How does a small helical protein hold on to a patch of β-strands where acidic side chains are interspersed with aromatic and aliphatic ones? It has to cover the nonpolar surface while compensating any polar group it takes away from water. The target here is an ATPase from Brevibacterium, possibly a single domain of it, and the binder is a 78-residue minibinder. All structures and outcomes below come from computer prediction, with no experimental check.

Target sequence: MTSSPVLRFSLVPWEDGVDLDIRTRLPVTAAEVWAQIADPAACGVWFAPYTREGDTLTFDAGDGETFTAEIIHCAEESDLMLDFADFGLTGFSLRPAEDDESTTEVIVTRPHPDCTAAADSIDSHVEGLWPSHLELLAAQLGHPMDSQGNPDVHAEAFTALTNEARVNAIEESR

Starting binder: MSEEKKKLLKKIYEELKEKLGENYNEKSIKTVIKHLEKYSAEEIAQILQAIAEDDFKKLKEILGERDLFLIKFILKLR

Predicted complex (target, then binder):
């Protein structure tokens, strides 16, 4: 029996802040996933097409609009850390499964200084776009998710995540 | 760069390698070291101690936001 990939969401605590992690396991190699990031036109299908000058990426948002990111760290087929001018630090991690090199966990990490900031960011539109980006990436790799074609599937998960962040923020303020 | 600073950066390299164990990634640690070169030897000594103790509040007091996230991002390899 073959099952479609799924997204998993979590808040990952650190002593100094919290990370929002959005992850999925795809039955493809890390090299195959990396190719969809490193090719500007392929990236344009699931995220946005881009050009690169040095460590600066300029993304085409459509309708003549652009946005930029700086490359902070790039380890081919493994890790990419970007600092988006408009929405901040974002990490992309590719981890081959221990028992299956042909399966990769794709992890998007978004750091926040505390749970209040994380909750505010989840309430903004920006965090809500990452599930759609990962669904499109999975589909482009030949493994569409069951949730694709229903844009509200993740709304319950994000509501739950926002509630968790708000509760944690109250605990932190004490 | 001074010999004291080079010695301290080498100690940070070895500390991160130890924390990562078999998940060690040389390129990722070298990126961290490159970004740490801008700090003073005194700051690097404090960073080394904070890394060894997993004291991320102390790291936040010293490091810029990018450098803090980079270290935490790399440590997720553990």
């Amino acid at each position: 029996m073959t099952s479609s990939p799924v997204l998993r969401f979590s808040l990952v605590p650190w002593e100094d802040g919290v990370d929002l992690d959005i992850r999925t396991r795809l039955p493809v190699t890390a090299a195959e996933v990396w190719a969809q990031i490193a090719d500007p036109a392929a990236c344009g299908v699931w995220f946005a097409p881009y050009t690169r000058e040095g460590d600066t990426l300029t993304f085409d948002a459509g309708d003549g609009e652009t946005f930029t990111a700086e490359i902070i760290h790039c380890a081919e087929e493994s890790d990419l850390m970007l600092d988006f001018a408009d929405f901040g630090l974002t990490g992309f991690s590719l981890r081959p499964a221990e028992d299956d090199e042909s399966t990769t966990e794709v992890i998007v990490t978004r750091p926040h200084p505390d749970c209040t900031a994380a909750a505010d960011s989840i309430d903004s539109h920006v965090e809500g776009l990452w599930p759609s980006h990962l669904e499109l990436l999975a589909a482009q790799l030949g493994h569409p998710m069951d949730s694709q074609g229903n844009p509200d599937v993740h709304a319950e998960a994000f509501t739950a995540l926002t509630n968790e962040a708000r509760v944690n923020a109250i605990e932190e303020s004490r | 760069m001074s010999e004291e600073k080079k010695k301290l950066l080498k100690k940070i390299y070895e500390e991160l390698k130890e924390k990562l164990g078999e998940n060690y990634n040389e390129k990722s640690i070298k990126t961290v070291i490159k970004h740490l070169e801008k700090y003073s030897a005194e700051e690097i000594a404090q960073i080394l101690q904070a890394i060894a103790e997993d004291d991320f509040k102390k790291l936040k007091e010293i490091l810029g936001e990018r450098d803090l996230f980079l270290i935490k991002f790399i440590l997720k390899l553990r």

At the start, binder helix 5 lies against the target's strands, helix 2 sits by target His73, and helix 4 meets the target's Trp14 to Asp16 stretch. Each trial mutates the running best, initially this design, and is compared with it.

Trial 1. What do L70Q and I74V, both in helix 5, do together?

Prediction: They are expected to hurt badly. Gln70 keeps the leucine's contacts with target His73 and Met81 and adds a hydrogen bond to His73, but the shorter Val74 no longer rests on that histidine. Binder Ser28 and Thr31 lose their hydrogen bonds to it too. Disturbing the cluster around His73 may be the cost, though neither mutation is tested alone.

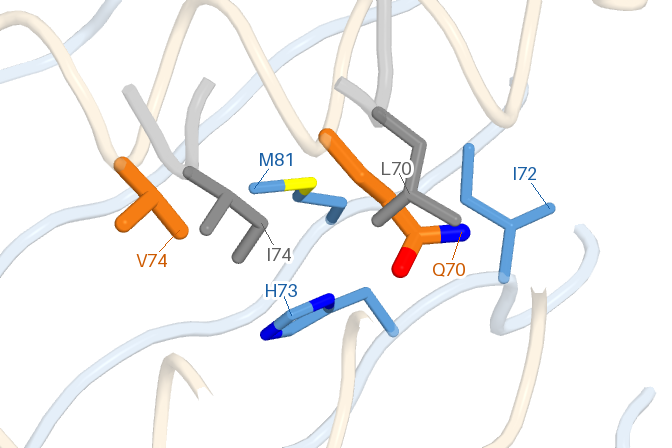
L70Q and I74V near target Ile72, His73 and Met81, with old side chains gray, new ones orange and target residues blue. These views use one predicted model apiece and draw its polar contacts as dashes; the text follows the consensus of the predictions, so the two can differ.

Trial 2. How does F56V in helix 4 fare?

Prediction: The design ranks lower. Valine still touches target Trp14 and Asp16, but the backbone hydrogen bond to Glu15 disappears. A short, branched side chain probably fills this space less well.

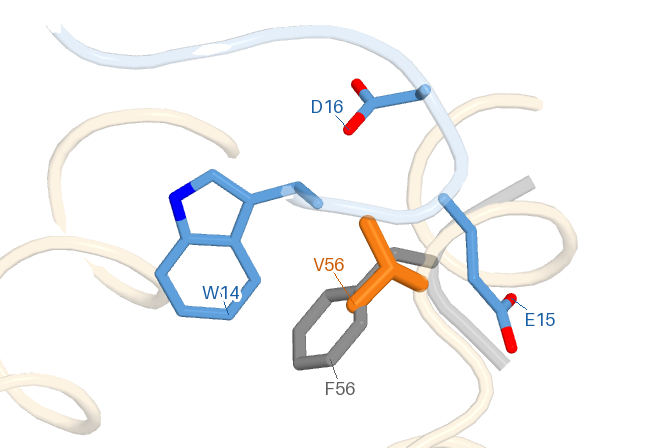
F56V beside target Trp14, Glu15 and Asp16.

Trial 3. What about F56M, combined with S28R in helix 2?

Prediction: The ranking holds about level. Arg28 trades serine's hydrogen bond to target His73 for one to Ser78 and a salt bridge with Asp79. Met56 lies against target Glu15 and Asp16 but leaves Trp14, and the binder shifts. A gain at one position could be masking a loss at the other.

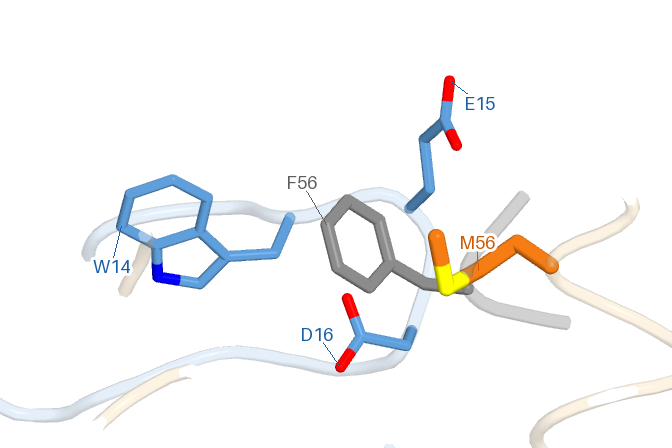
F56M beside target Trp14, Glu15 and Asp16.

Trial 4. What follows from F56N with K72D in helix 5?

Prediction: Binding is predicted to be far weaker. Asn56 hydrogen-bonds to target Glu15 but gives up the ring's packing on Trp14 and Asp16. Lys72 lay against target Trp14 and paired with Asp16, whereas Asp72 finds no stable partner, and the binder moves. Lost packing and an acid placed near acids are both plausible causes.

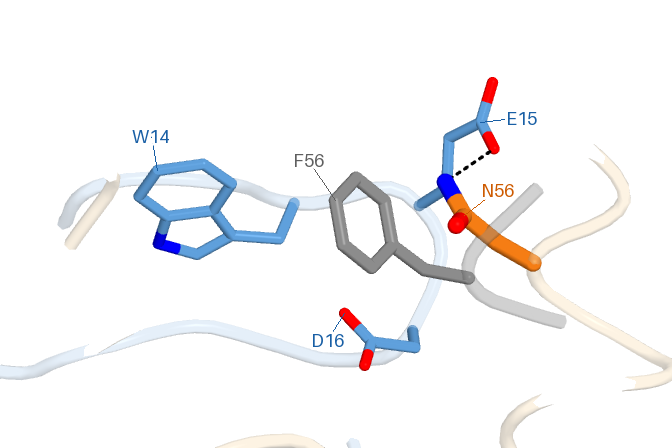
F56N beside target Trp14, Glu15 and Asp16.

Trial 5. Where do L68R and L70M, both in helix 5, leave the design?

Prediction: It ranks lower. Leu68 only grazed target Asp16, and Arg68 forms a salt bridge with it, but binder Lys60 loses its hydrogen bond to that residue's backbone. Met70 keeps target Met81 and lets go of His73. The new ion pair apparently cannot offset these losses.

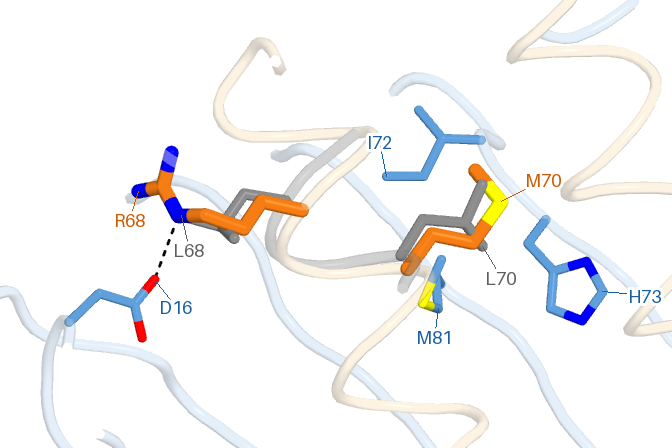
L70M and L68R with target Asp16, Ile72, His73 and Met81.

Trial 6. What is the effect of K72R?

Prediction: It is expected to help. Arginine retains lysine's contact with target Trp14 and salt bridge with Asp16, and extends the pairing to Asp19. Its broad, flat guanidinium group seems suited to spanning carboxylates beside an aromatic ring. K72R joins the running best.

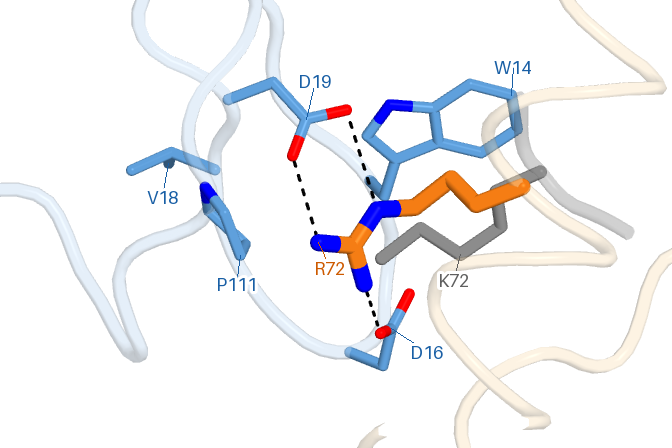
K72R with target Trp14, Asp16, Val18, Asp19 and Pro111.

Trial 7. How do S28T and F69S, in helices 2 and 5, compare?

Prediction: The pair ranks far lower. Thr28 keeps the hydrogen bond to target His73 and adds one to the Ile72 backbone. Phe69 covered target Met81, Leu89, Thr109 and Pro111, while Ser69 only skims the surface and the binder changes position. Uncovering this largely nonpolar patch is the likelier cause.

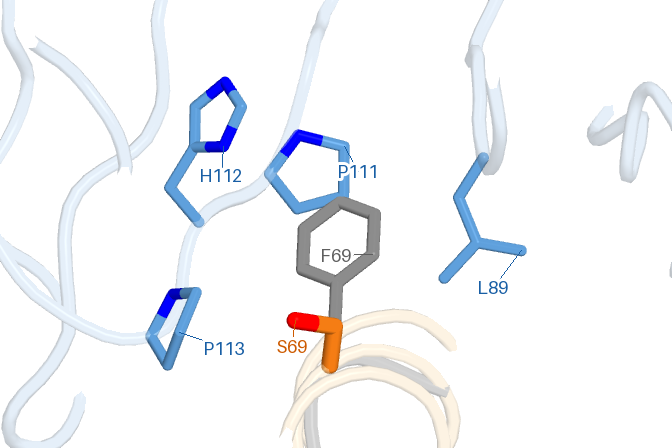
F69S with target Leu89, Pro111, His112 and Pro113, the old binder overlaid on the new pose.

Trial 8. What does R72Q do?

Prediction: The design is predicted to bind much more weakly. Glutamine still touches target Trp14, but the salt bridges to Asp16 and Asp19 vanish. Together with the lysine and aspartate variants, this suggests that position 72 needs positive charge.

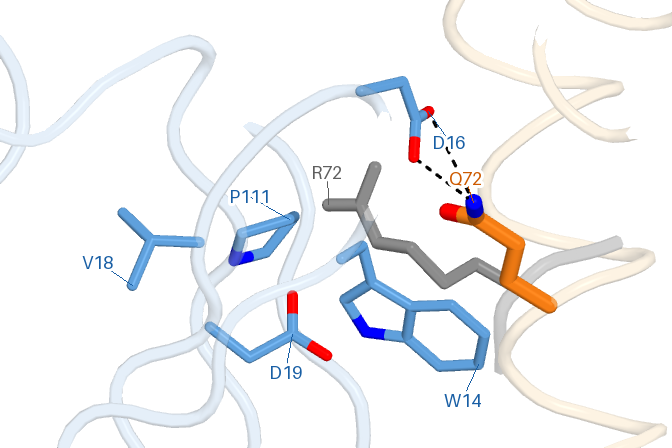
R72Q with target Trp14, Asp16, Val18, Asp19 and Pro111.

Trial 9. What happens with S28L and, in helix 5, R66I?

Prediction: They are expected to hurt severely. Leu28 touches target His73 but cannot hydrogen-bond to it as serine did. Ile66 keeps target Ile72 while losing arginine's contact with Leu89 and salt bridge to Asp83. Both remove polar interactions, so either could be responsible.

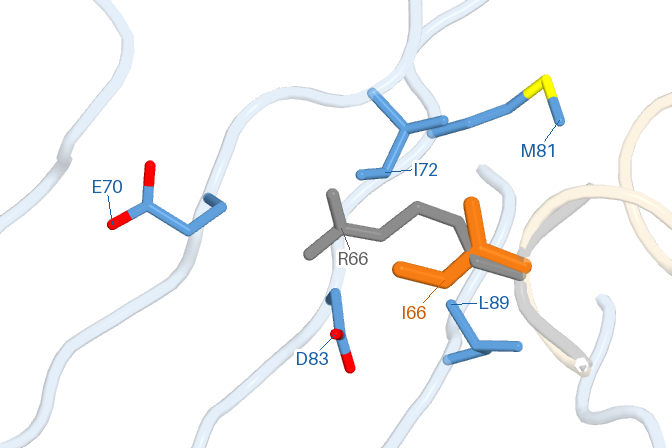
R66I with target Glu70, Ile72, Met81, Asp83 and Leu89.

Trial 10. And R66K by itself?

Prediction: This ranks lower. Lysine preserves the salt bridge to target Asp83 and the contact with Leu89, but no longer reaches Ile72. Arginine's size and shape seem to contribute here, beyond its charge.

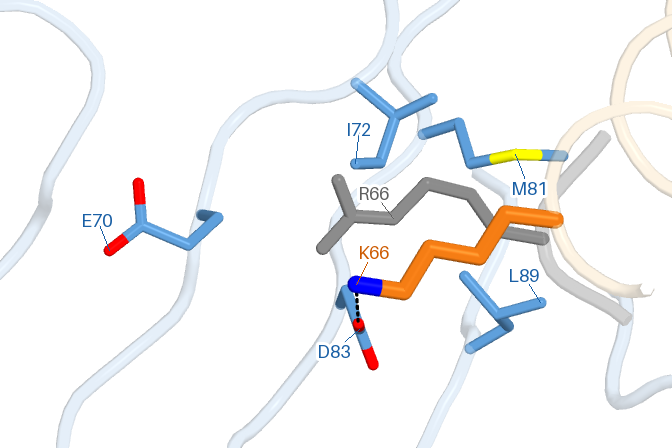
R66K with target Glu70, Ile72, Met81, Asp83 and Leu89.

Trial 11. How does S28R fare alongside L77Q in helix 5?

Prediction: The design is predicted to bind more tightly. In place of serine's hydrogen bond, Arg28 lies against target His73, hydrogen-bonds to Ser78 and pairs with Asp79. Leu77 touched target Arg95, whereas Gln77 rests on Asp79 and hydrogen-bonds to Ser93. Binder Arg72 also gains bonds to the target backbone at Val18 and His112. Polar side chains seem to suit the surface around Asp79, though the credit cannot be divided. Both mutations enter the running best.

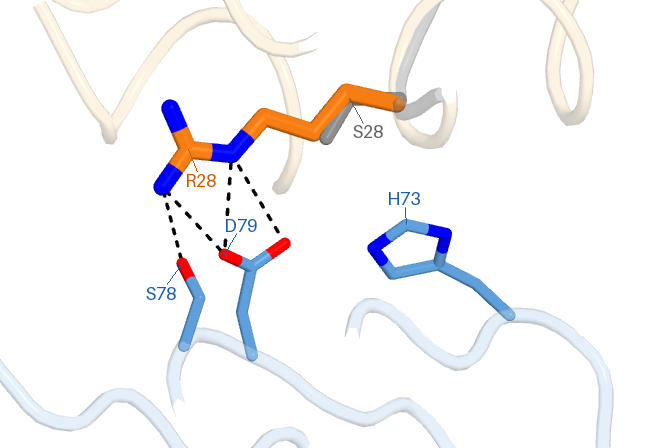
S28R with target His73, Ser78 and Asp79.

Trial 12. What comes of R28D with L68F?

Prediction: The combination is expected to hurt. Asp28 hydrogen-bonds to target His73, but sets a negative charge beside Asp79, where arginine made a salt bridge. Phe68 touches target Trp14 instead of Asp16. Repulsion is a reasonable explanation, although the phenylalanine may contribute.

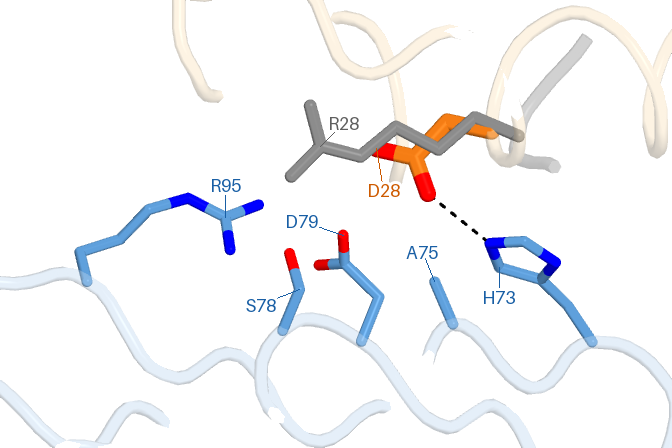
R28D with target His73, Ala75, Ser78, Asp79 and Arg95.

Trial 13. What about R28H and H35Y, both in helix 2?

Prediction: The design ranks much lower. His28 makes no lasting contact, forfeiting arginine's links to target His73, Ser78 and Asp79. Tyr35 keeps the hydrogen bond to the target's Ile72 backbone and also engages His73, while binder Thr31 loses hold of that histidine. The tyrosine's additions appear not to cover the losses.

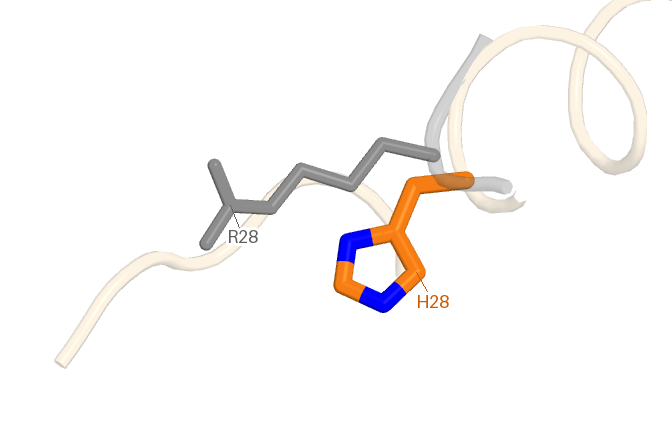
R28H with the old binder overlaid on the new pose and no target residue near enough to draw.

Trial 14. How does N25K, in the loop before helix 2, perform?

Prediction: It ranks higher. Asparagine only brushed target Ala75 and Ser78, while lysine settles against Ser78, and binder Lys76 gains contact with target Thr109. These modest changes do not fully explain the result. Attraction to the acidic surface may play a part, although Lys25 forms no salt bridge. N25K is carried forward.

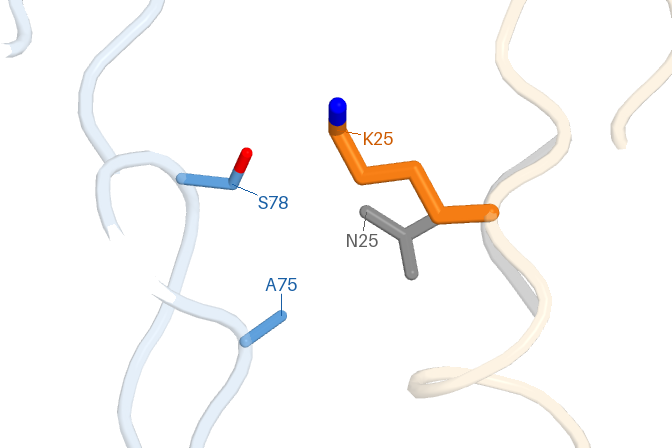
N25K beside target Ala75 and Ser78.

Trial 15. What do K27E in helix 2 and R66K do together?

Prediction: They are expected to make little difference, so the running best stays. Glu27 keeps target Ala75 but loses Cys74. Lys66 retains target Asp83 and Leu89, giving up Ile72 and a salt bridge that arginine has by now formed with Glu70. The contacts do not explain why R66K ranks lower in trial 10 while this pair breaks even.

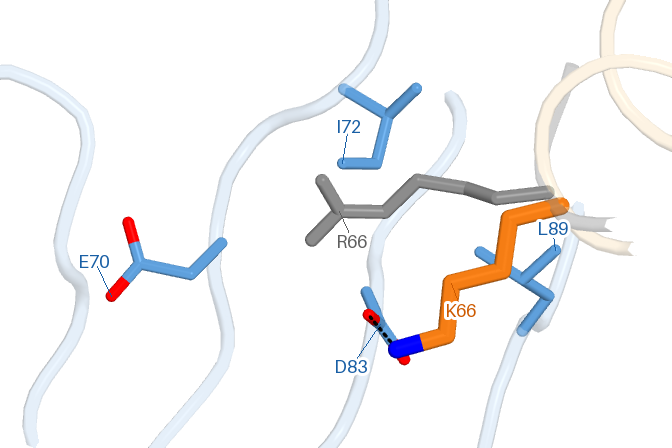
R66K with target Glu70, Ile72, Asp83 and Leu89.

The best design overall comes from trial 14 and carries N25K, S28R, K72R and L77Q. It ranks far above the start, and its interface is predicted with confidence.

Final binder: MSEEKKKLLKKIYEELKEKLGENYKEKRIKTVIKHLEKYSAEEIAQILQAIAEDDFKKLKEILGERDLFLIRFILKQR

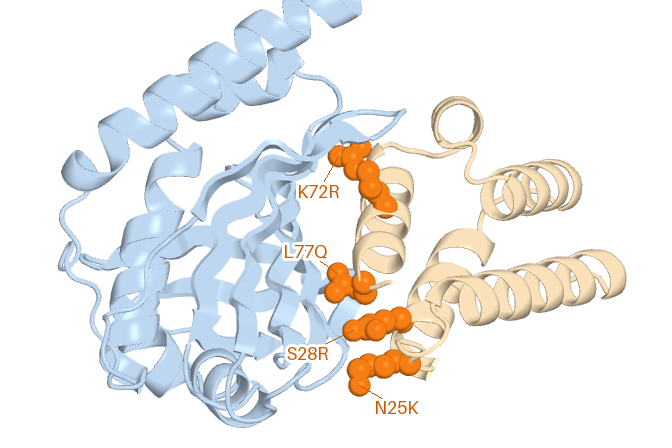
The final complex, with the target pale blue, the binder pale orange and side chains that differ from the start as orange spheres.

What, then, does this target want? The predictions favor long, positive side chains facing its carboxylates. The clearest case is binder Arg72, against target Trp14, Asp16 and Asp19. Arg66 suits target Glu70, Asp83 and Ile72, although lysine is tolerated in one combination. Arg28 and Gln77 are favored as a pair around target Asp79, with Lys25 beside Ser78.

Between these charges, the modelled interface rests on nonpolar bulk: binder Phe56 on target Trp14, Phe69 on Leu89 and Pro111, and Leu70 and Ile74 on His73. Binder Phe73 on target Met81 and Lys76 by Asp19 and Asp21 also take part, but are never mutated.

The predictions argue against removing the charge at binder position 72 or shrinking Phe56. With less certainty, because the mutations come in pairs, they also disfavor a small polar residue at 69, an acid at 28 and disruption of the contacts around target His73. A new hydrogen bond or salt bridge is not enough to expect a gain when existing contacts are lost along the way.